# Nanobody design against UPF0235 protein X474_01765

Target, the bacterial UPF0235 protein X474_01765: MLELKPSADGVSFAVKVTPRASKDSLNGVVEGVLKIRLNAPPVDGAANKALVRFLAKTLNTSKSRVKIISGEKSRQKRIKVSGITPEEVKKGLGV

Starting nanobody, numbered sequentially along the chain: QVQLQESGGGLVQPGGSLRLSCAASGRILSYFRTGWFRQAPGKGREFVASIVGDDSDTDYTDSVKGRFTISRDNAKNTMYLQMNNLKPEDTATYYCARIAPGATDYSAANADHWGQGTQVTVSS

A model of the two together, with the target as the first chain:
């Protein structure tokens, strides 16, 4: 089960990113962490940009509402999405 | 109360053009994917087009692709649908709406914050 931390203005959750994939995709949940594969090179800027774009598209929100709030240089990151409920995140991510 | 308001509908000949506007209050257009739906008499509301972000991520139903263009102007807090080469089959009430943040398809069940609608009639 994905661990979601609600706040007054959004929801945060942990992701683990695997770059150099053939396409962007969700790859299940392990120990409360969402696994994501990205078609991006394994450099921080490119993978982070692809991650934000993928999550914004998946959740039908603008990219400006999706922030990496910790772990920018790590494959495990914490994401905050503003203006969204935990239930909407679960539905959009299929979890 | 009403966060989205459509305007710009009317009667037009086949082959003609019309531009619909969807005026918003609040941040619904800047935060979320939003779009246009239409409802012909006796039919359900069907997806026409959606947009999120600054014009870089749009989708269209097949029957309007190449003829309709969705856009928005964040300074005016307004979303547009430019409709060219109109056909009698495009006759419908057009609605703007938010696509729910968790939606996995563009069915009307996954849209909310509906406007009141504007009528487009294409008749010779």
């Amino acid at each position: 089960m994905l661990e979601l931390k609600p706040s007054a203005d959004g929801v945060s959750f942990a992701v683990k990113v695997t770059p150099r994939a053939s396409k962007d995709s969700l790859n299940g949940v392990v120990e409360g962490v969402l696994k994501i594969r990205l078609n991006a090179p394994p450099v921080d800027g490119a993978a982070n940009k692809a991650l934000v774009r993928f999550l914004a598209k998946t959740l039908n929100t603008s990219k400006s509402r999706v922030k990496i709030i910790s772990g920018e240089k790590s494959r495990q990151k914490r994401i905050k999405v503003s203006g969204i409920t935990p239930e909407e995140v679960k539905k959009g991510l299929g979890v | 109360q009403v966060q989205l308001q459509e305007s710009g509908g009317g009667l037009v000949q086949p082959g003609g053009s019309l531009r619909l506007s969807c005026a918003a209050s609040g941040r619904i257009l800047s935060y979320f994917r939003t779009g246009w739906f239409r409802q012909a008499p006796g039919k359900g509301r069907e997806f026409v087009a959606s947009i999120v972000g600054d014009d870089s991520d749009t989708d269209y139903t097949d029957s309007v692709k190449g003829r309709f263009t969705i856009s928005r102007d964040n300074a005016k807090n307004t979303m547009y649908l430019q409709m060219n080469n109109l056909k009698p089959e495009d006759t419908a009430t057009y609605y703007c709406a938010r696509i729910a943040p968790g939606a996995t398809d563009y069915s009307a069940a996954n849209a909310d914050h509906w406007g009141q609608g504007t009528q487009v009639t294409v008749s010779s």

All structures and binding effects here were computed, and only experiments could confirm them.

## CDR1 and CDR3 near target N60 and K91

In trial 1, the G102V+T104Y variant looked like a far worse predicted binder than the starting design. In CDR3, G102 had grazed target L59, E88, K91 and G92, and T104 had brushed K91. The bulkier pair may have crowded that helix, but the variant could not be placed reliably on the target.

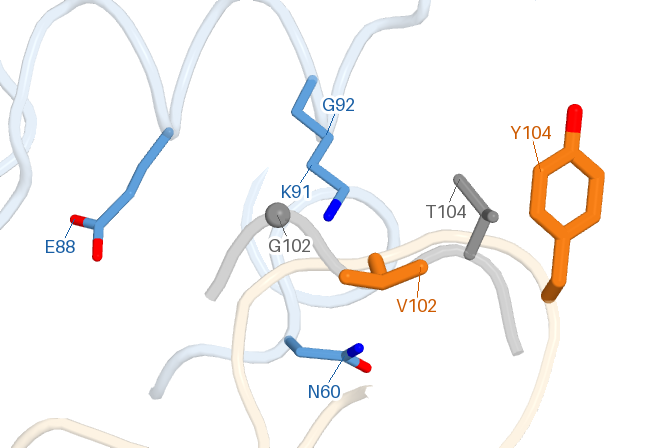
G102V+T104Y near target N60, E88, K91 and G92, with old side chains gray, new ones orange and target residues blue. Throughout, dashed lines are the polar contacts of just the one model drawn; the discussion ignores those that don't recur across predictions.

Due to R33N+A103T, the predicted interaction was severely undermined in trial 2, and no dependable complex emerged. Both binder positions had held target N60: R33 in CDR1 through close contact and hydrogen bonds, A103 through its backbone. Removing R33's positive charge from beside target K57 evidently did not compensate.

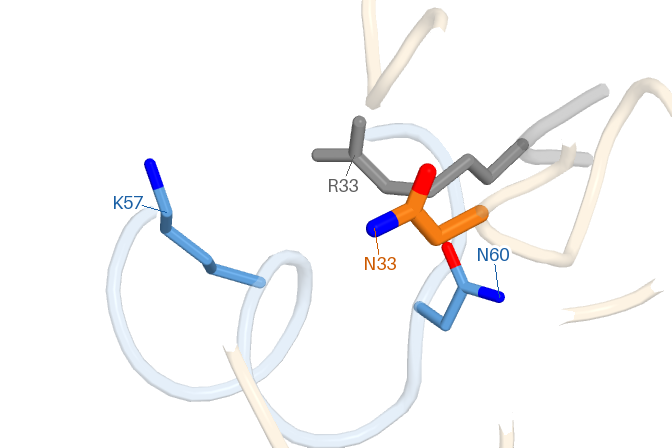
R33N with target K57 and N60.

Y31R+G102A appeared to compromise predicted binding badly in trial 3, leaving the binding mode uncertain. Binder Y31 had rested against target R65 and shared a backbone hydrogen bond with S62. An arginine there would face another positive charge, a plausible penalty that could not be separated from the CDR3 substitution.

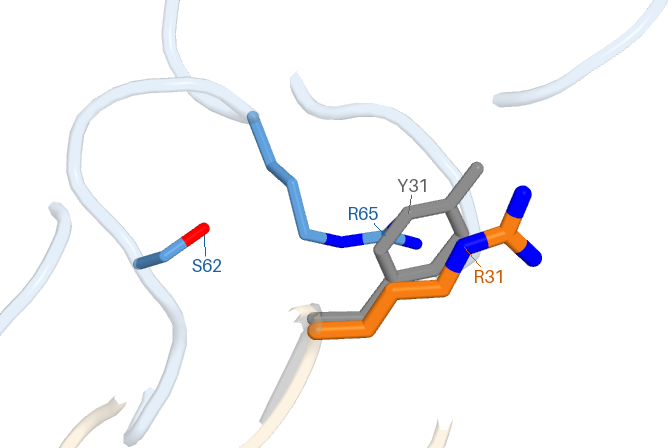
Y31R with target S62 and R65.

The thing to know about F32G+N110I, in trial 4, was that it greatly weakened the modelled interaction and gave no trustworthy pose. Binder F32 had only skimmed target N60, T61 and G83, and binder N110 had skimmed K91. Such faint contacts did not explain the loss, though glycine may have loosened CDR1.

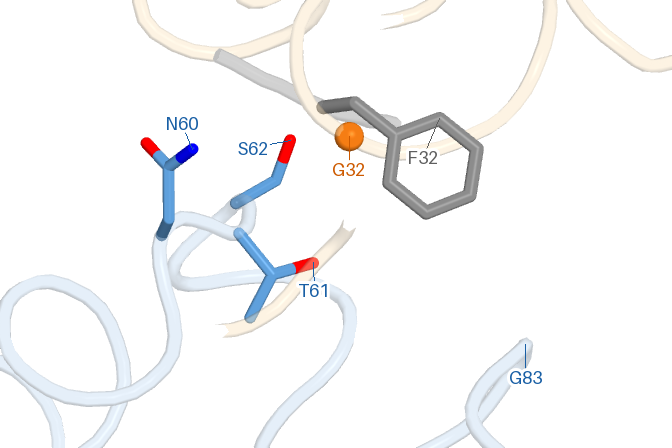
F32G with target N60, T61, S62 and G83.

Against the running best, A103Q+T104Q was predicted in trial 5 to make the nanobody a much poorer binder, with no settled position on the target. Glutamine could in principle keep A103's backbone hydrogen bond to target N60, but two longer side chains may have displaced the loop.

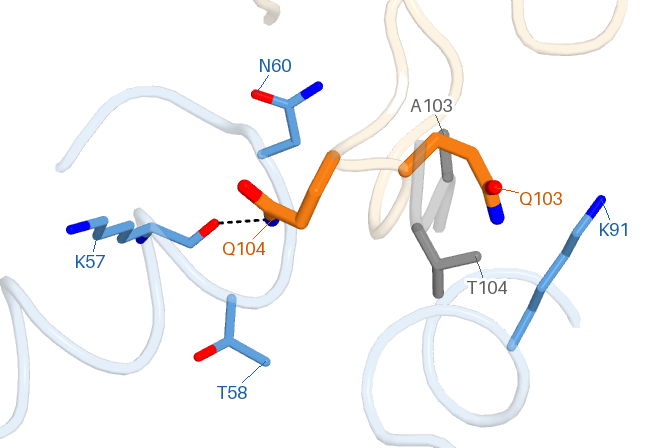
A103Q+T104Q with target K57, T58, N60 and K91.

## The loops facing target K57 to R65

In trial 6, the binder with D57N+A103E fell far short of the running best in the predictions, and its placement was unreliable. In CDR2, D57 had formed a salt bridge with target K57, which neutral asparagine cannot do. The other substitution again enlarged a residue whose backbone had bonded to target N60.

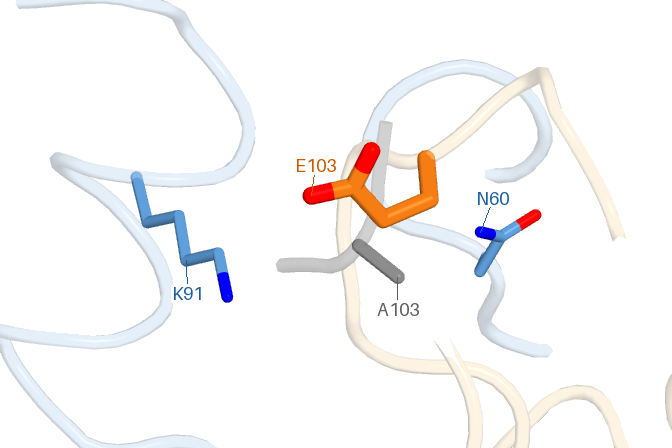
A103E with target N60 and K91.

The Y31D+V52L variant of trial 7 looked like a better predicted binder and became the running best. D31 kept the backbone bond to target S62 and the contact with R65, while adding a hydrogen bond to T61 and a salt bridge with R65. In CDR2, L52 lay against target T61, whereas valine had also reached S62.

Binder D54 gained contacts with target S62 and K63, including a hydrogen bond to the K63 backbone, while binder S30 lost its bond to S62. The new charge pair probably helped, though neither substitution was tested alone.

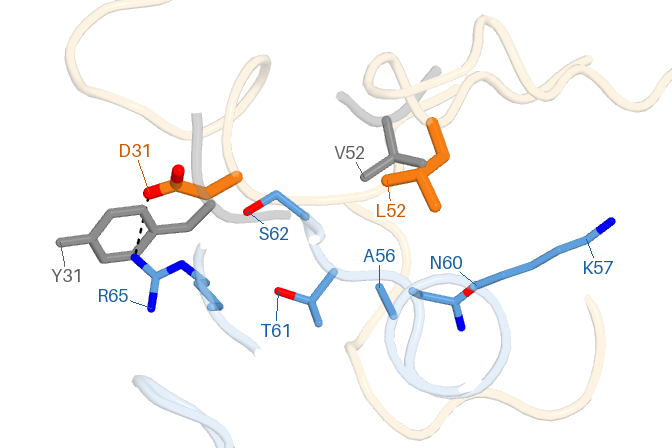
Y31D+V52L with target K57, N60, T61, S62 and R65.

Due to L52M+D55S, the modelled interaction was heavily undermined in trial 8. M52 touched more of the target loop, from N60 to S62, but S55 made no lasting contact where aspartate had formed a salt bridge with target K63. Binder R33 and A100 also lost backbone hydrogen bonds to target N60. The wider contact apparently could not repay these polar losses.

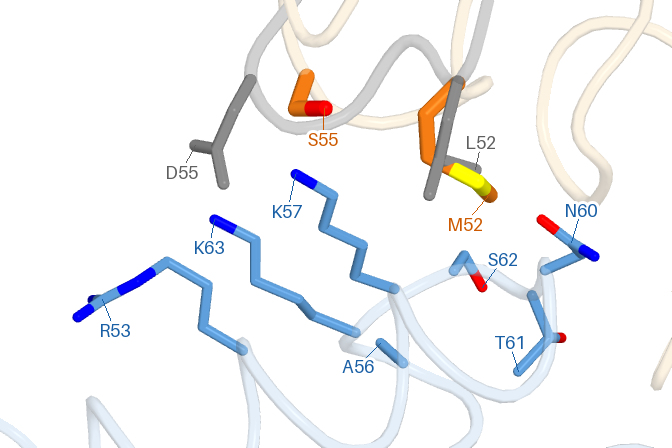
L52M+D55S with target R53, K57, N60, T61, S62 and K63.

F32Y+R33A appeared to compromise predicted binding severely in trial 9, yielding no credible complex. Tyrosine added only a hydroxyl to a binder residue with marginal contacts. Alanine removed most of the side chain that had lain against target N60, making it the likelier cause.

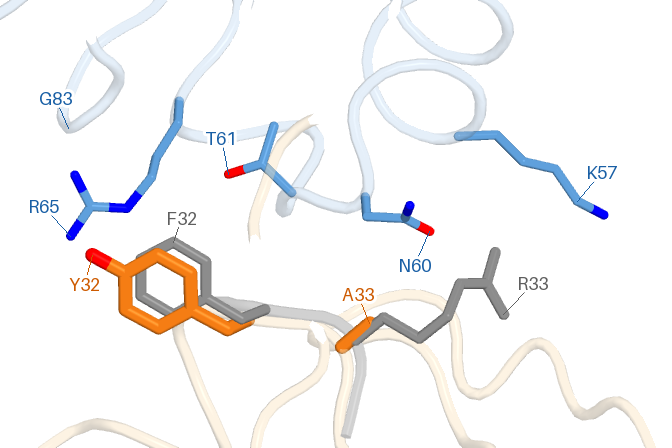
F32Y+R33A with target K57, N60, T61, R65 and G83.

The main point about S30H+R33L, in trial 10, was that it sharply weakened the computed interaction and left the pose unresolved. Binder S30 by then only brushed target S62. Leucine at binder position 33 offered bulk but no side-chain hydrogen bonding, which may have suited the polar target N60 poorly.

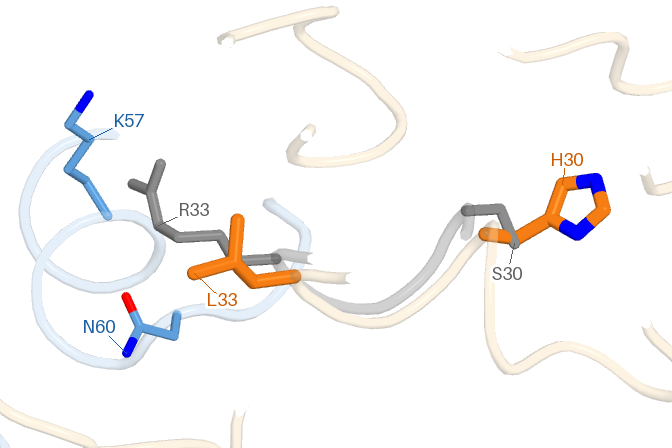
S30H+R33L with target K57 and N60.

Against the running best, D57Y+P101V was predicted to leave the nanobody a poorer binder in trial 11. Y57 lay against target R53 and K57 but gave up the salt bridge, while binder L52 also reached K57. In CDR3, V101 kept proline's contact with target I84 but not E88, and binder A100 lost its backbone bond to target N60. Both the charge pair and proline's rigidity may have mattered.

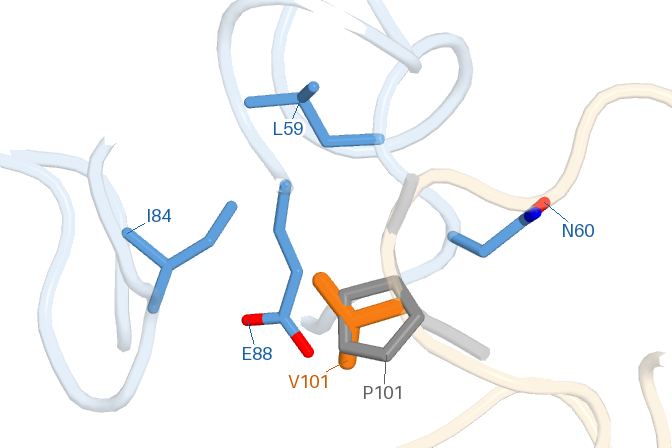
P101V with target L59, N60, I84 and E88.

In trial 12, the binder with R33N+N110S was predicted to underperform the running best by a wide margin and found no convincing pose. In the running best, binder N110 hydrogen-bonded to target K91, and R33 held N60. Both replacements were polar but shorter, and may have lacked the reach.

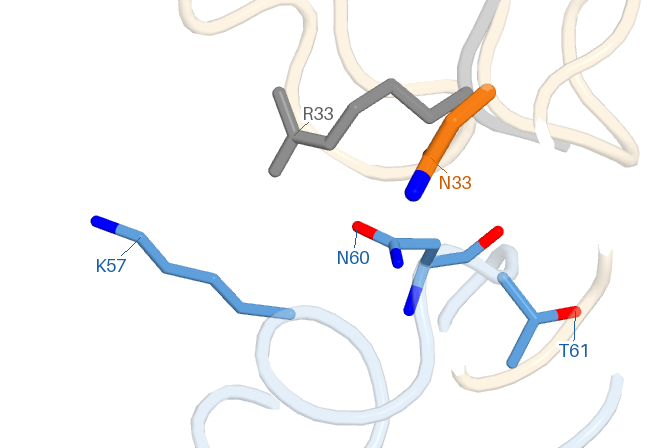
R33N, laid onto the earlier design's pose, with target K57, N60 and T61.

## CDR2 by target K63 and CDR3 by target K91

The L52V+T104R variant of trial 13 looked like a worse predicted binder than the running best. V52 still touched target T61, and R104 only skimmed K91, G92 and G94. Binder D54 lost the contacts with target S62 and K63 that had arrived with leucine, suggesting that position 52 helped to seat CDR2.

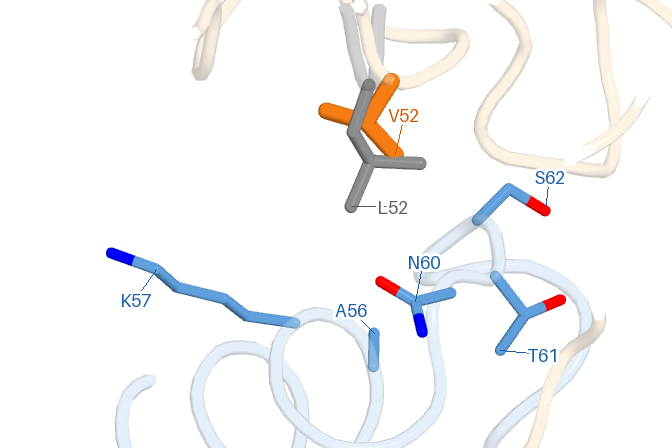
L52V with target A56, K57, N60, T61 and S62.

Due to L52K+D55S, the predicted interaction was deeply undermined in trial 14, and the binder's location became uncertain. Lysine replaced a hydrophobic contact on target T61 with a positive charge near target K57 and K63. Serine again removed the acid that had paired with K63, so both probably worsened the charge match.

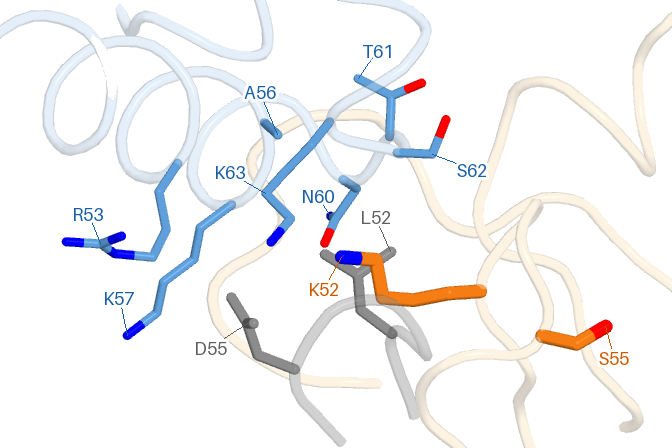
L52K+D55S with target R53, K57, T61 and K63.

L52I+D54E appeared to compromise modelled binding heavily in trial 15, despite its conservative chemistry. I52 touched target N60 as well as T61. E54 kept the S62 contact and the bond to the K63 backbone, but no longer nestled against K63. Binder D57 lost its close packing with target K57, and A100 its bond to N60, suggesting that side-chain shape mattered here.

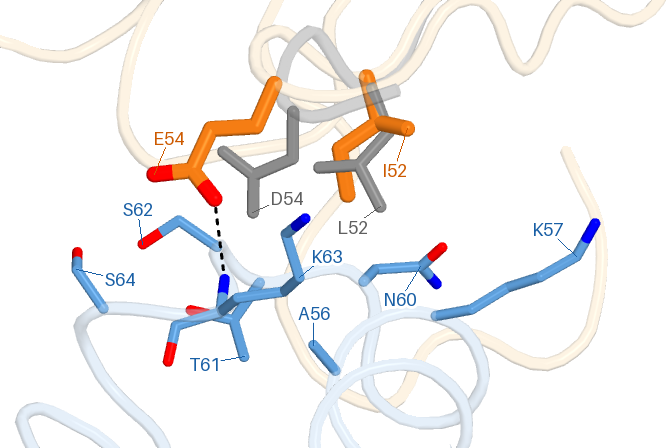
L52I+D54E with target K57, N60, T61, S62, K63 and S64.

What stood out about F32H+T104R, in trial 16, was that it strengthened the predicted interaction, and both substitutions were carried forward. H32 only grazed target N60 and R65. R104 settled against target K91 and G92 and hydrogen-bonded to the G92 backbone, as arginine can at the end of a helix.

Binder P101 gained a backbone bond to target N60, while D54 lost its packing against K63. Since T104R had accompanied a loss in trial 13, any benefit seemed to depend on its context, here L52 and H32.

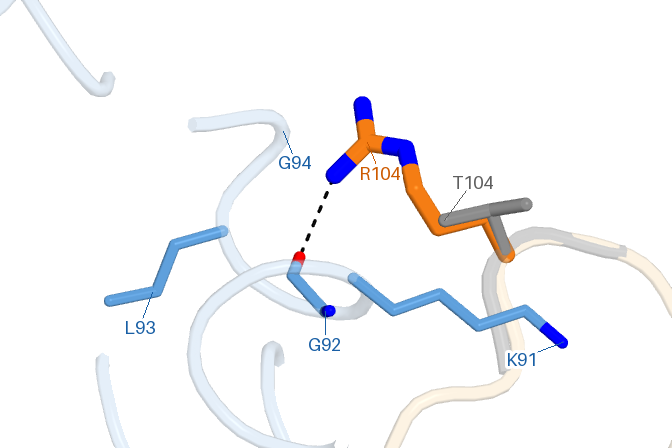
T104R with target K91, G92, L93 and G94.

Against the running best, S56D+G102R was predicted to make the nanobody a better binder in trial 17, and it became the new running best. D56, like serine, made no stable contact, though its charge may have suited the basic surface facing CDR2. R102 lay against target K91, which glycine had only brushed, presumably using its long hydrocarbon stem.

Binder R33 gained a hydrogen bond to the target K57 backbone, L52 reached K57, and D54 regained its packing against K63. Binder P101 lost its bond to target N60.

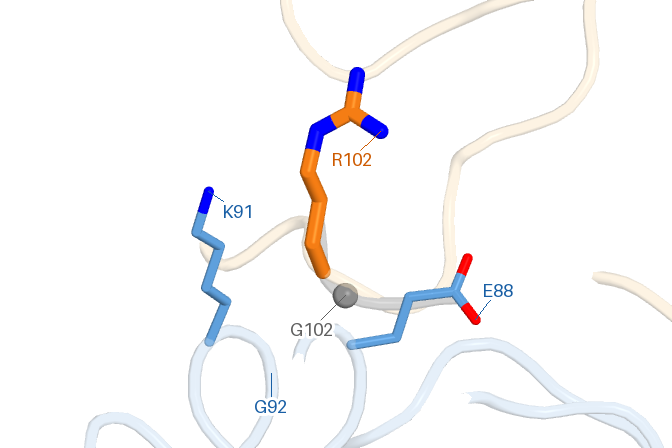
G102R with target E88, K91 and G92.

In trial 18, the binder with R33Y+D54N trailed the running best badly in the predictions and had no reliable pose. R33 had bonded to target K57 and N60, a network that a rigid ring was unlikely to reproduce. D54 had bonded to the target backbone at K63 and S64, where neutral asparagine would be a weaker acceptor.

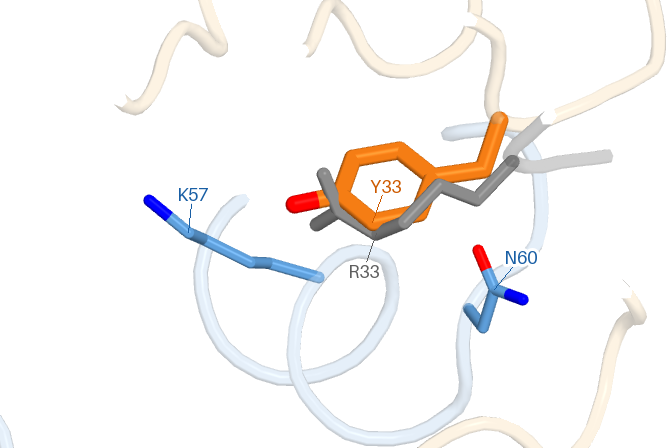
R33Y with target K57 and N60.

The D54P+R102L variant of trial 19 looked like a far worse predicted binder, with no well-defined complex. Proline could not supply D54's side-chain hydrogen bonding and may have bent CDR2. Leucine shortened the binder side chain that had rested on target K91 and removed its charge.

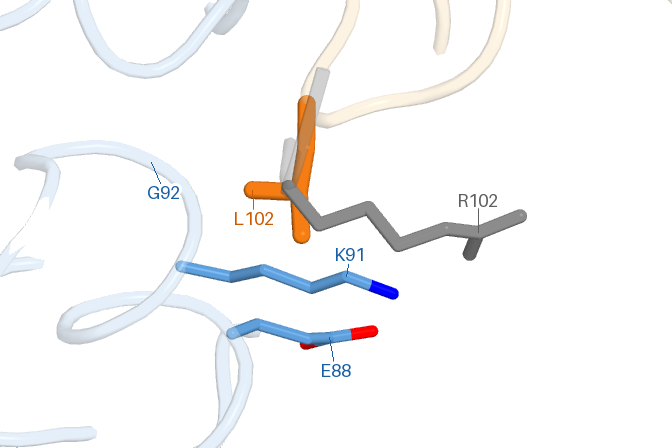
R102L with target E88, K91 and G92.

## The whole interface

The best design came from trial 17 and carried Y31D+F32H+V52L+S56D+G102R+T104R. It was predicted to bind far better than the start, with a confidently modelled interface.

Its sequence: QVQLQESGGGLVQPGGSLRLSCAASGRILSDHRTGWFRQAPGKGREFVASILGDDDDTDYTDSVKGRFTISRDNAKNTMYLQMNNLKPEDTATYYCARIAPRARDYSAANADHWGQGTQVTVSS

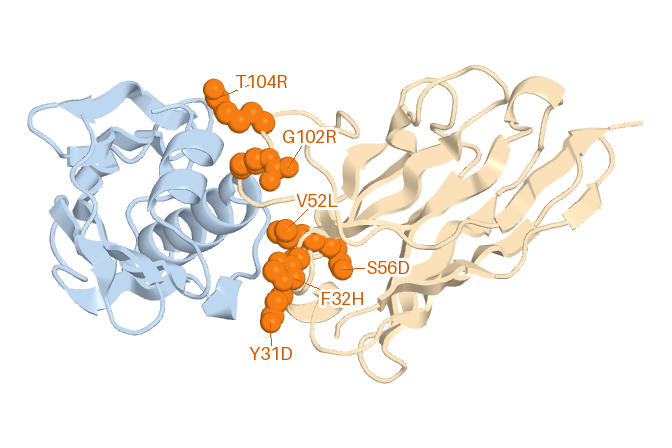
The final complex, with the target pale blue, the binder pale orange and side chains that differ from the start as orange spheres.

Because substitutions came in pairs, the preferences at single positions remained inferences. The predictions favored acidic binder residues along the target's basic face: D31 for R65, D55 for R53 and K63, D57 for K57, and D54 for the backbone of K63 and S64. They favored leucine at binder position 52, against target K57, N60 and T61.

Target N60 was the hub, held by binder R33, I99 and the backbones of A100 and A103. Further along, the predictions favored binder P101 against target I84 and E88, and long arginines at 102 and 104 against K91, with R104 also reaching G92 and G94.

They disfavored replacing binder R33, enlarging A103, reshaping L52 or D54, removing the CDR2 acids, and placing positive charges opposite target K57, K63 or R65.